Researcher: This site mixes greasy side chains with charged ones, across a helix, several strands and both ends of the chain. How does an antibody cover the nonpolar patches while giving the charges suitable partners? The target is single-stranded DNA-binding protein from Acinetobacter.

Target sequence: MANLNRVTVMGVLGRDPETKQFPNGGSITTFSVATSEHWKDKTTGERKQATEWHRITTNNRLAEIASKYLKKGGKVYIEGSLRTRKWKDQSGSDREVTEIKADELQLL

Starting antibody Fv: VH: QVQLQESGPGLVAPSQSLSITCTVSGFSITGAKMNWVRQPPGKGLEWLGMILFDGSTSYNSALKSRLSISKDNSKSQVFLKMNSLHTDDTARYYCARLGATGFNYWGQGTTLTVSS VL: DIVLTQSPASLSASVGETVTITCRASGNVYGSLAWYQQKQGKSPQLLVYYAEYLEDGVPSRFSGSGSGTQYSLKINSLQPDDFGSYYCQHNYGFLVTFGGGTKLEIK

In silico complex, binder last:
């Protein structure tokens, strides 16, 4: 059975990226990218906007590139796939976050 | 395996228009950054333009008034149109995908000669 | 548009020598710079991306460096197979420019 998991986002960073080094020599860099949609309400004619924040993870060579060149307010183009991490918080509640694991990154 | 194959008319008279088609297999052009690059005989590489996932385009500013890039995602084809041809437009025309690492997939190119 | 100026335009060197090719950008490209090798009659082959990272399969005797507007490609211990033309290229902001090229001839 064929399947597909592919995401493309282009937008602006809200904060500087954060990088973590691993003992095995690998690294991960994470950042958030904002995208906005605009439309007109059918009933009122009022202009509407929604902003979505996408959590991006990059690994190894791409993590180094992201760490070196991306910063708050910078514009970026990302391709990757969706990944969900799950854990329990300090209160024992289940938590999860959906992230984009990037395999392509282009500065804009 | 990835393949990009350009096809075009080979020979065109000055002042006429060029149409070249790139047919792609091995990946989906829907999400790809597809590009046209040309190389005149004995000269360097010249980027012509790019088409993005949403059909928006970016062009070499020196050639923008004569260029049009479009695609058909369902046929896996990318198209280059160039108007008002000159003999200086004689070149090998390449289709290429721009990925995270640069232009990592190229067609073999198709030769256009502009001559009467 | 950002112009990339490569130097030298041509050069001759012997097997075993080390050579450096430079690429100067007319504006900052923020490391969005790649290097290609082109053998006569063939499509270009990617060597280096984001200024310093080698494409898989490229020999370690190749290395890229630079930032801002100044970039270089270094080839240590030249081999006969390194003959050909070399191009730099930027892709900052969905615009692409190639340098004018450097023809490398092996003595």
């Amino acid at each position: 059975m064929a399947n597909l998991n592919r995401v493309t986002v282009m937008g602006v960073l809200g904060r500087d990226p954060e990088t973590k080094q691993f003992p095995n020599g690998g690294s991960i860099t994470t950042f958030s990218v904002a995208t906005s949609e605009h439309w007109k309400d059918k009933t009122t004619g009022e202009r509407k906007q929604a902003t979505e924040w996408h959590r991006i993870t990059t690994n190894n060579r791409l993590a180094e590139i992201a760490s070196k060149y991306l910063k708050k307010g910078g514009k970026v183009y990302i391709e990757g796939s969706l990944r969900t991490r799950k854990w329990k918080d300090q209160s024992g509640s289940d938590r999860e976050v959906t992230e984009i694991k990037a395999d392509e990154l282009q500065l804009l | 395996q990835v393949q990009l194959q350009e096809s075009g008319p080979g020979l065109v008279a000055p002042s006429q228009s060029l149409s070249i088609t790139c047919t792609v297999s091995g990946f989906s052009i829907t999400g790809a950054k597809m590009n046209w690059v040309r190389q005149p005989p004995g000269k360097g590489l010249e980027w012509l333009g790019m088409i993005l996932f949403d059909g928006s385009t970016s062009y070499n500013s020196a050639l923008k008034s004569r260029l049009s890039i479009s695609k058909d995602n369902s046929k896996s084809q990318v198209f280059l149109k160039m108007n008002s041809l000159h003999t200086d437009d004689t070149a090998r025309y390449y289709c290429a995908r721009l990925g995270a690492t640069g232009f990592n997939y190229w067609g073999q190119g198709t030769t256009l000669t502009v001559s009467s | 548009d950002i112009v990339l100026t490569q130097s030298p335009a041509s050069l001759s060197a012997s097997v075993g020598e080390t050579v450096t090719i430079t690429c100067r950008a007319s504006g900052n490209v923020y490391g969005s710079l790649a290097w290609y090798q082109q053998k006569q009659g063939k499509s270009p082959q990617l060597l280096v991306y984001y200024a310093e990272y080698l494409e898989d399969g490229v020999p370690s005797r190749f290395s890229g460096s630079g930032s801002g507007t100044q970039y270089s490609l270094k080839i240590n211990s030249l081999q006969p197979d390194d003959f050909g033309s070399y191009y730099c290229q930027h892709n900052y902001g969905f615009l692409v420019t190639f340098g004018g090229g450097t023809k490398l001839e092996i003595k």

Modeller: Everything said here about structures and binding comes from computed predictions, with nothing measured. HC and LC mark the antibody's heavy and light chains, each numbered sequentially, and residues without a chain label are the target's. Each mutant is built on the running best and compared with it.

Researcher: What happens with LC Tyr49 to Trp and LC Tyr53 to Asn?

Modeller: Predicted binding is much weaker. LC Tyr49, in the framework, hydrogen-bonds to Arg61, while LC Tyr53 in CDR-L2 lies against Glu64 and Ile65 and hydrogen-bonds to the former. The mutant has no reliable placement. Both tyrosines face the target's helix, and losing either could be responsible.

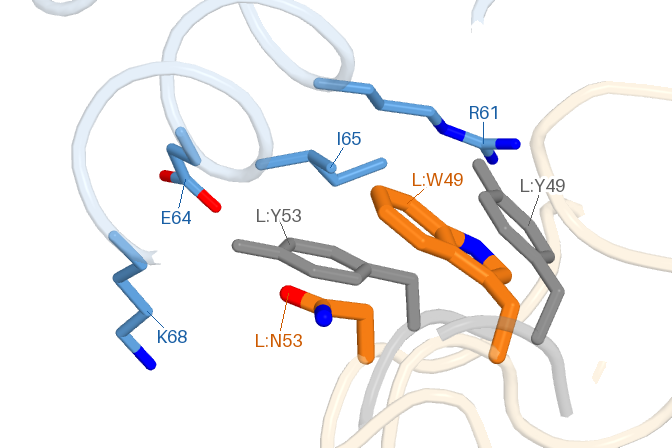
LC Tyr49 to Trp and LC Tyr53 to Asn near Arg61, Glu64, Ile65 and Lys68, with old side chains gray, new ones orange and target residues blue. In every panel, a dashed line is a polar contact in that particular model; a bond that most other predictions lack is treated as absent in the text.

Researcher: And LC Gly93 to Asn, in CDR-L3?

Modeller: It is disfavored by the calculation. The glycine makes a main-chain hydrogen bond with Leu107, whereas the mutant's pose is uncertain. A polar amide may be a poor match for the leucines at this end of the target.

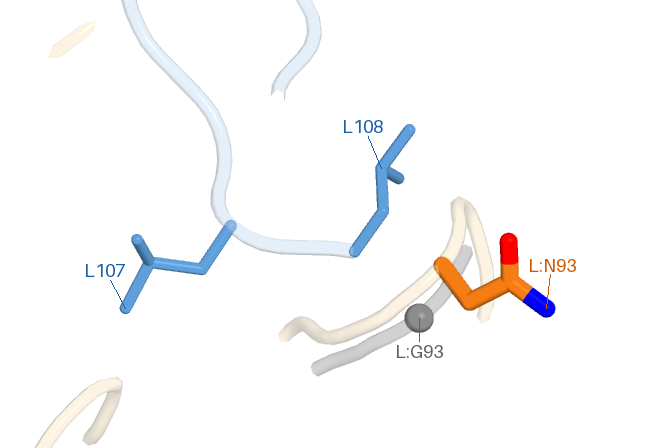
LC Gly93 to Asn beside Leu107 and Leu108.

Researcher: How about LC Ser32 to Asp with LC Leu54 to Val?

Modeller: Predicted affinity decreases sharply. LC Ser32 in CDR-L1 only grazes Leu107, and the backbone of LC Leu54 hydrogen-bonds to Arg61. No dependable pose emerges for the mutant. A charge beside a leucine could be costly, but the effect of the valine cannot be separated out.

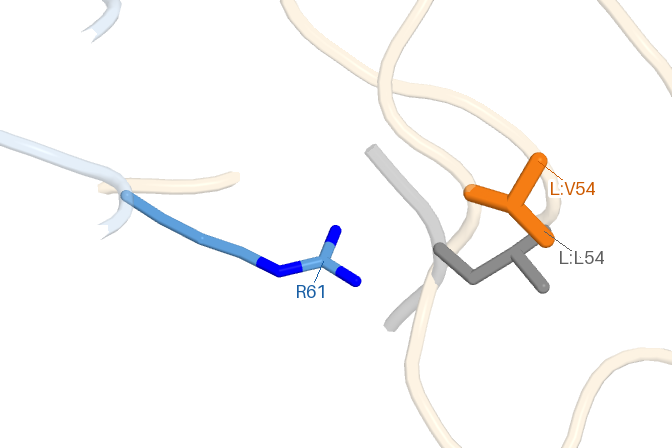
LC Leu54 to Val near Arg61.

Researcher: What of LC Tyr92 to Gln with LC Gly93 to Val?

Modeller: Together they are predicted to be harmless, with no real gain, so the running best stands. The glutamine only brushes Qln-side surface at Gln106, giving up the tyrosine's cover of Leu107 and Leu108 and its bond to the Leu108 backbone. The valine meets Tyr77 and Leu108, and its backbone bonds to Gln106. Elsewhere HC Lys33 gains a salt bridge to Glu79, while HC Phe53 leaves Thr8 and Tyr77. Gains and losses seem to cancel.

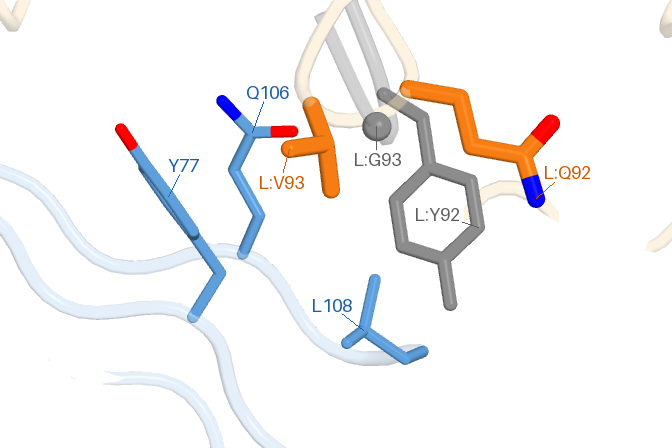
LC Gly93 to Val and LC Tyr92 to Gln near Tyr77, Gln106 and Leu108, with the old binder laid onto the new pose.

Researcher: Next is LC Tyr30 to Asn, LC Glu52 to Asp and LC Gly93 to Gln.

Modeller: This set is strongly disfavored by the calculation. LC Tyr30 lightly touches Tyr69 and Leu107, LC Glu52 forms a salt bridge with Lys68, and LC Gly93 bonds to Leu107. The shorter acid might fall short of the lysine, and the glutamine puts an amide near the leucines, but without a trustworthy pose these are guesses.

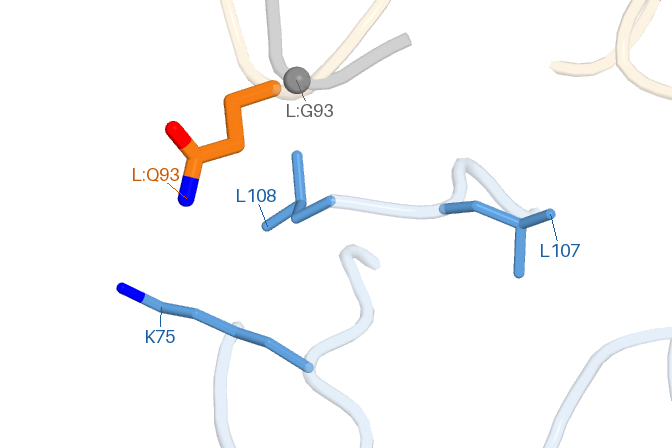
LC Gly93 to Gln near Lys75, Leu107 and Leu108, with the mutant laid onto the earlier design's pose.

Researcher: What about HC Ala100 to Val, LC Tyr30 to Ser and LC Tyr53 to Lys?

Modeller: Predicted binding is far weaker, and the complex is not modelled with confidence. HC Ala100 in CDR-H3 rests against Glu104, where a branched residue might crowd. The other replacements remove rings, including the one over Glu64 and Ile65. No single culprit can be named.

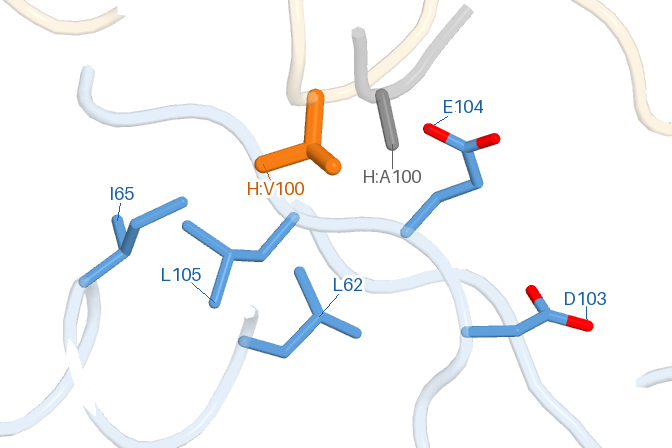
HC Ala100 to Val among Leu62, Ile65, Asp103, Glu104 and Leu105.

Researcher: And HC Lys33 to Pro, LC Gly93 to Leu and LC Val96 to Phe?

Modeller: They are predicted to be very harmful as a group. HC Lys33 in CDR-H1 lies along Tyr77 and pairs with Glu104, a charge pairing proline cannot make. LC Gly93 has its main-chain bond, and LC Val96 has no lasting target contact. The mutant's placement is too uncertain to show what each new residue does.

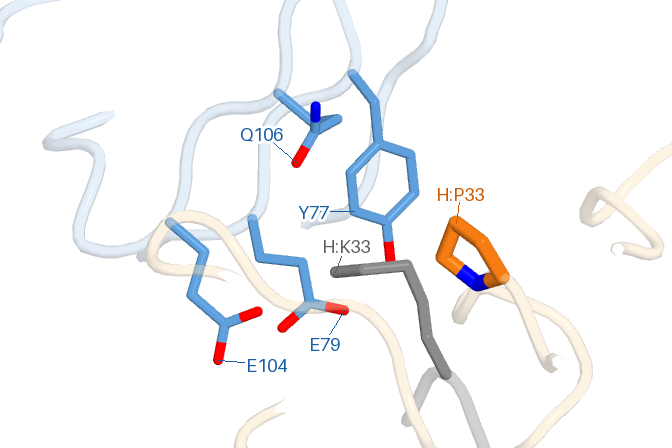
HC Lys33 to Pro near Tyr77, Glu79, Glu104 and Gln106.

Researcher: What does LC Gly93 to Leu do alone?

Modeller: Predicted affinity increases, and this becomes the running best. In place of the glycine's bond to Leu107, the leucine nestles against Met10, Tyr77 and Leu108, with its backbone bonded to Gln106. Covering that nonpolar patch probably drives the gain. The pose also shifts: HC Thr30 reaches Leu4 and HC Lys33 pairs with Glu79, while HC Phe53 leaves Thr8 and Tyr77 and LC Tyr53 loses its bond to Glu64. So the previous mutant's trouble likely involves its other replacements.

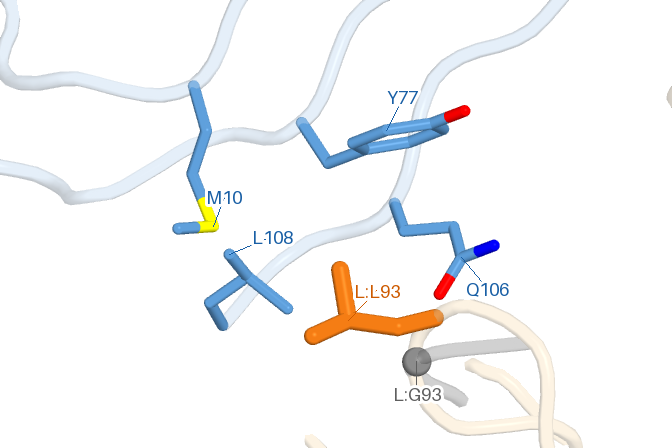
LC Gly93 to Leu among Met10, Tyr77, Gln106 and Leu108, with the old binder laid onto the new pose.

Researcher: Now take HC Gly31 to Asn, HC Ala32 to Arg and HC Gly102 to Asn.

Modeller: These are predicted to strengthen binding, and all are carried forward. In CDR-H1, the glycine only skims Leu4 and Arg6. HC Asn31 fits against both, hydrogen-bonding to the backbones of Asn3 and Asn5 and, through its own backbone, to Arg6. An amide suits such exposed main chain. Where the alanine had no steady partner, HC Arg32 forms a salt bridge with Asp103, though it sits near the like charge of Arg6. HC position 102 makes no steady contact either way. HC Phe53 regains Thr8, and HC Ala100 leaves Glu104. The credit cannot be divided.

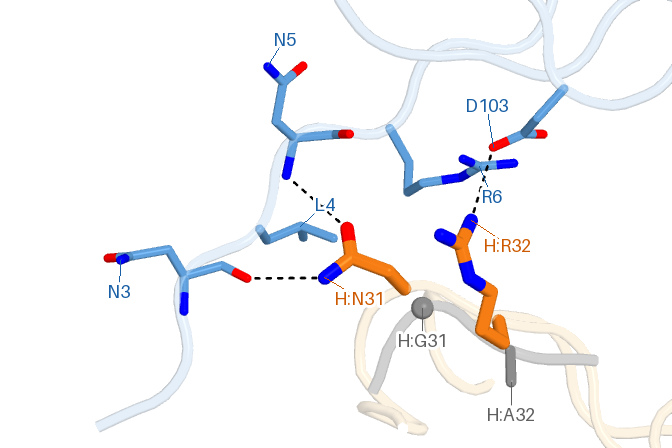
HC Gly31 to Asn and HC Ala32 to Arg near Asn3, Leu4, Asn5, Arg6 and Asp103.

Researcher: How do HC Lys33 to Pro, HC Asn104 to Ser and LC Asn91 to Leu fare?

Modeller: Predicted affinity drops steeply, with no credible pose. HC Lys33 now bridges Glu79 and Glu104, whereas HC Asn104 has no steady target contact and LC Asn91 only grazes Glu104 and Gln106. Losing the lysine's charge is the likeliest cause, though the proline again comes with other replacements.

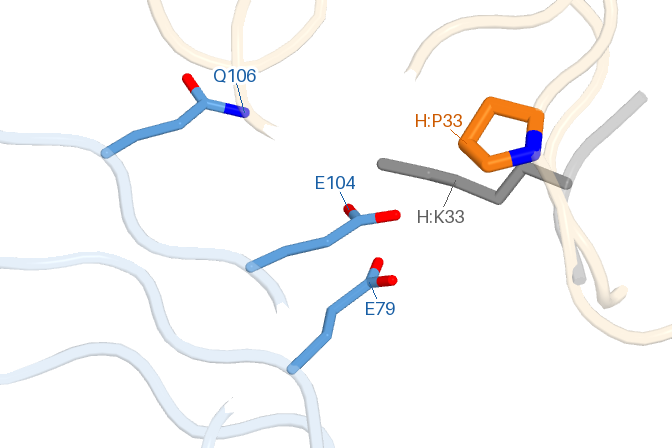
HC Lys33 to Pro near Glu79, Glu104 and Gln106.

Researcher: What about LC Ser32 to Asn with LC Tyr50 to Val?

Modeller: The pair is favored by the calculation and joins the running best. The serine had no steady contact in this pose, but LC Asn32 lies against Leu107 and hydrogen-bonds to its backbone. LC Val50 keeps the tyrosine's contact with Ile65 while giving up its contact and backbone bond with Leu105. LC Tyr53 also settles onto Glu64 and Tyr69. The longer neutral amide may supply an anchor and the smaller valine some room, though neither is tested alone.

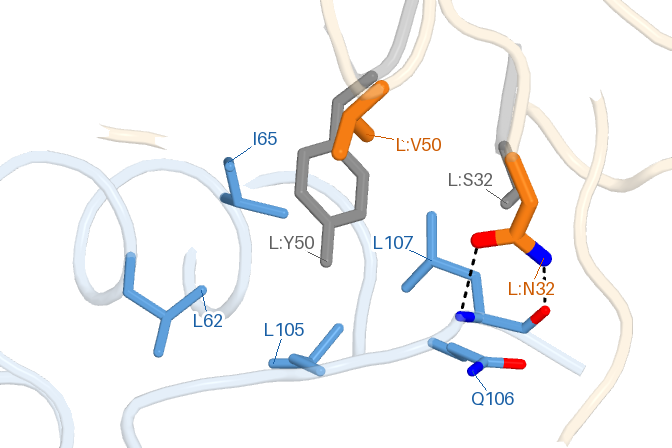
LC Tyr50 to Val and LC Ser32 to Asn near Leu62, Ile65, Leu105, Gln106 and Leu107.

Researcher: And LC Glu52 to Lys, LC Asn91 to Thr and LC Tyr92 to Trp?

Modeller: Predicted binding is much weaker. LC Glu52 pairs with Lys68 and hydrogen-bonds to Tyr69, and its replacement puts a positive charge against Lys68, which probably repels. The threonine loses the asparagine's hydrogen bond to Gln106, while the tryptophan still covers Leu108. New CDR-H3 contacts with Glu104 and Gln106 evidently do not compensate.

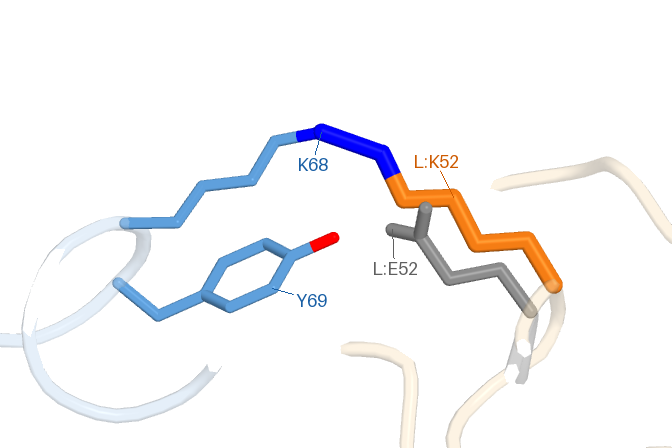
LC Glu52 to Lys beside Lys68 and Tyr69.

Researcher: What follows from LC Tyr49 to Trp, LC Tyr53 to Arg and LC Phe94 to Val?

Modeller: The combination is predicted to weaken binding greatly. The tryptophan stays against Arg61 and Ile65 but lacks the tyrosine's hydrogen bond to Arg61. The arginine gains a salt bridge with Glu64, yet gives up a ring spread across Arg61, Glu64, Ile65 and Tyr69. The valine no longer reaches Tyr77. The new charge pair appears to be a poor trade for these combined losses.

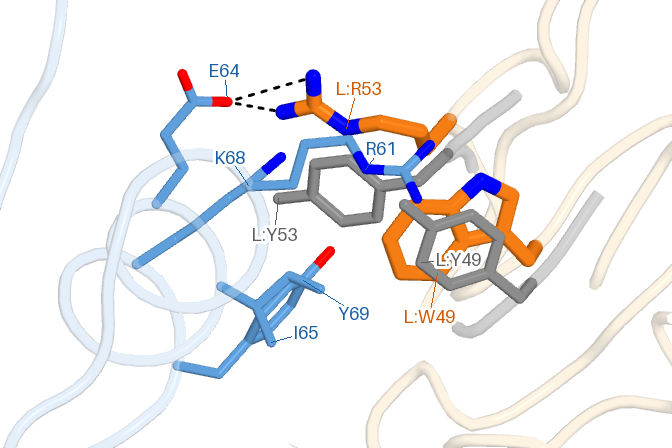
LC Tyr53 to Arg and LC Tyr49 to Trp near Arg61, Glu64, Ile65, Lys68 and Tyr69.

Researcher: How about LC Asp56 to Ser, in CDR-L2?

Modeller: Predicted affinity is essentially unchanged, and the aspartate stays. It forms a salt bridge with Arg61 in the starting design but only brushes it in the running best. The serine has no steady contact, so there seems to be little to lose.

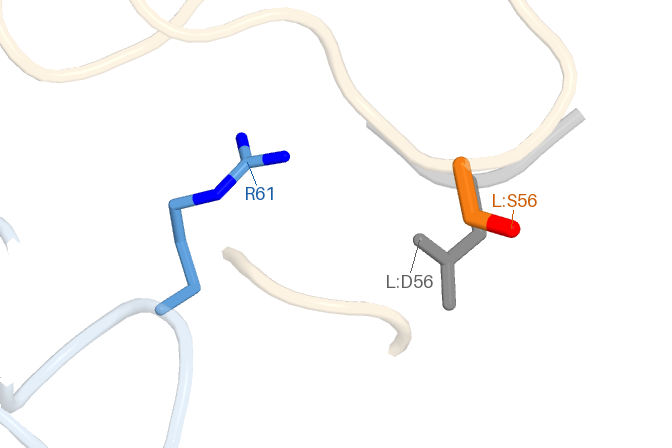
LC Asp56 to Ser near Arg61.

Researcher: And LC Tyr49 to Asp?

Modeller: It is predicted to be harmful. The aspartate makes a salt bridge with Arg61, but the tyrosine both hydrogen-bonds to that residue and covers it and Ile65. Contacts rearrange elsewhere too: LC Val50 gains Leu107 while LC Tyr30 loses it, and HC Asn31 loses part of its hold on Asn5 and Arg6. A ring with a hydroxyl seems to serve better here than an opposite charge.

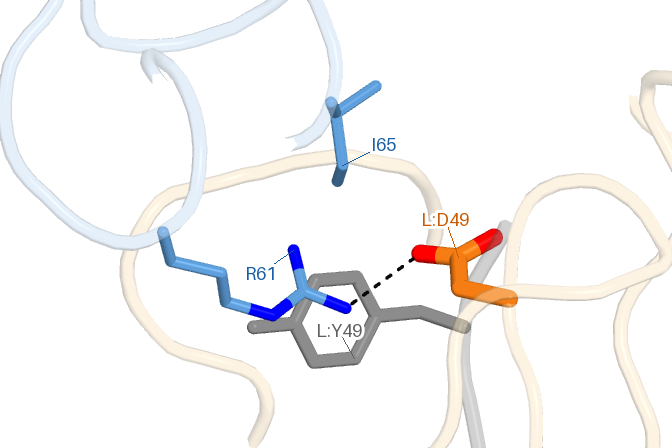
LC Tyr49 to Asp beside Arg61 and Ile65.

Researcher: What about LC Tyr49 to Gln with LC Tyr92 to Phe?

Modeller: The calculation strongly disfavors them. The glutamine hardly reaches Arg61 and leaves Ile65, and LC Tyr53 slips off Glu64. The phenylalanine covers Leu108 as the tyrosine did, so LC position 49 is the more likely source of the loss.

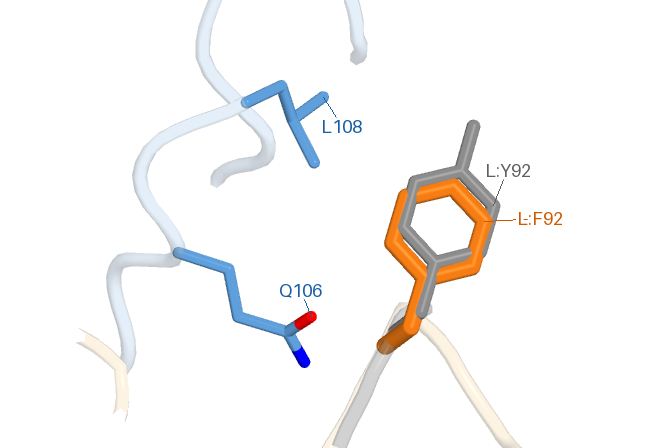
LC Tyr92 to Phe near Gln106 and Leu108.

Researcher: What happens with HC Thr30 to Gln and LC Asn32 to Val?

Modeller: Predicted binding is far weaker, and the pose becomes unreliable. HC Thr30 rests on Leu4, where a longer polar residue may fit poorly. Valine's side chain cannot reproduce the hydrogen bond from LC Asn32 to the Leu107 backbone. Either change could matter.

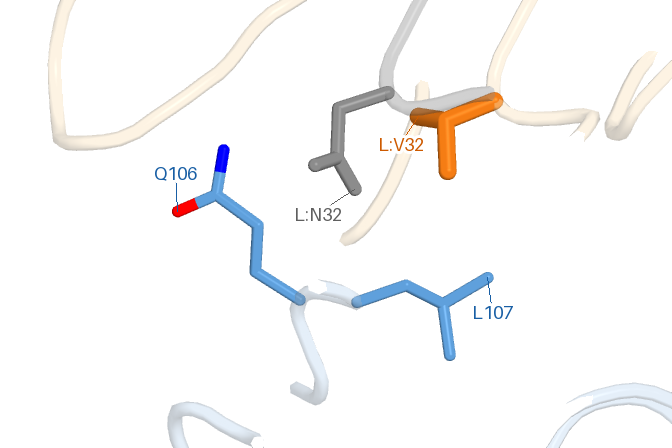
LC Asn32 to Val beside Gln106 and Leu107.

Researcher: And LC Leu93 to His?

Modeller: Predicted affinity decreases greatly. Histidine keeps the Met10 contact and the backbone bond to Gln106, but loses Tyr77 and Leu108. LC Asn91 also loses its bond to Gln106, and LC Tyr53 leaves Tyr69. A flat, polar ring apparently fills this patch less well than leucine.

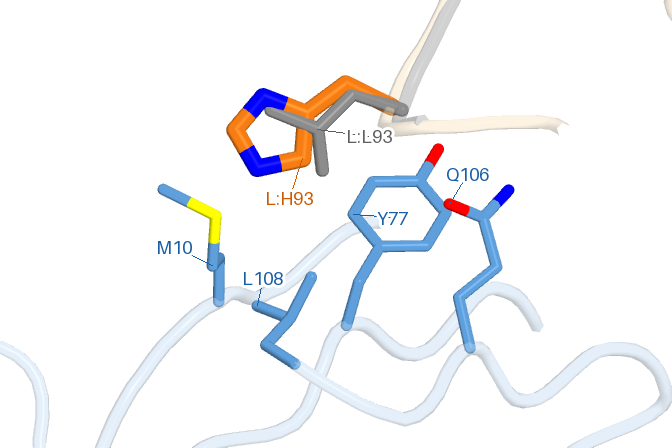
LC Leu93 to His among Met10, Tyr77, Gln106 and Leu108.

Researcher: Which design comes out best overall?

Modeller: The one carrying HC Asn31, HC Arg32, HC Asn102, LC Asn32, LC Val50 and LC Leu93. Its predicted binding is much stronger than the starting design's, and its interface is modelled with confidence.

Final sequence: VH: QVQLQESGPGLVAPSQSLSITCTVSGFSITNRKMNWVRQPPGKGLEWLGMILFDGSTSYNSALKSRLSISKDNSKSQVFLKMNSLHTDDTARYYCARLGATNFNYWGQGTTLTVSS VL: DIVLTQSPASLSASVGETVTITCRASGNVYGNLAWYQQKQGKSPQLLVYVAEYLEDGVPSRFSGSGSGTQYSLKINSLQPDDFGSYYCQHNYLFLVTFGGGTKLEIK

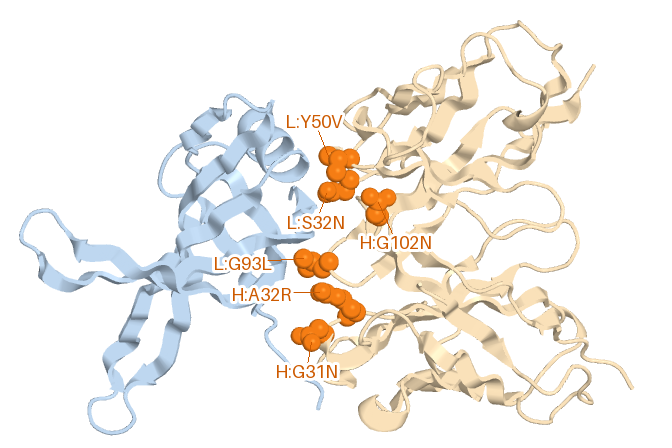
The whole final complex, with the target pale blue, the binder pale orange and side chains that differ from the start as orange spheres.

Researcher: So what does this target want from a binder?

Modeller: The predictions favor an aliphatic side chain, leucine among those tried, at LC position 93 against Met10, Tyr77 and Leu108, flanked by the rings of LC Tyr92 and LC Phe94. Along the helix they favor LC Tyr49 and LC Tyr53, with LC Val50 on Ile65. The best design also sets asparagines against exposed backbone at HC position 31 and LC position 32, and matches charges: HC Arg32 with Asp103, HC Lys33 with Glu79 and Glu104, and LC Glu52 with Lys68. Support for those comes from grouped replacements, so it is less direct.

The predictions argue against polar side chains at LC position 93, proline at HC position 33, a positive charge facing Lys68, and trading a well-seated tyrosine on the helix for a salt bridge.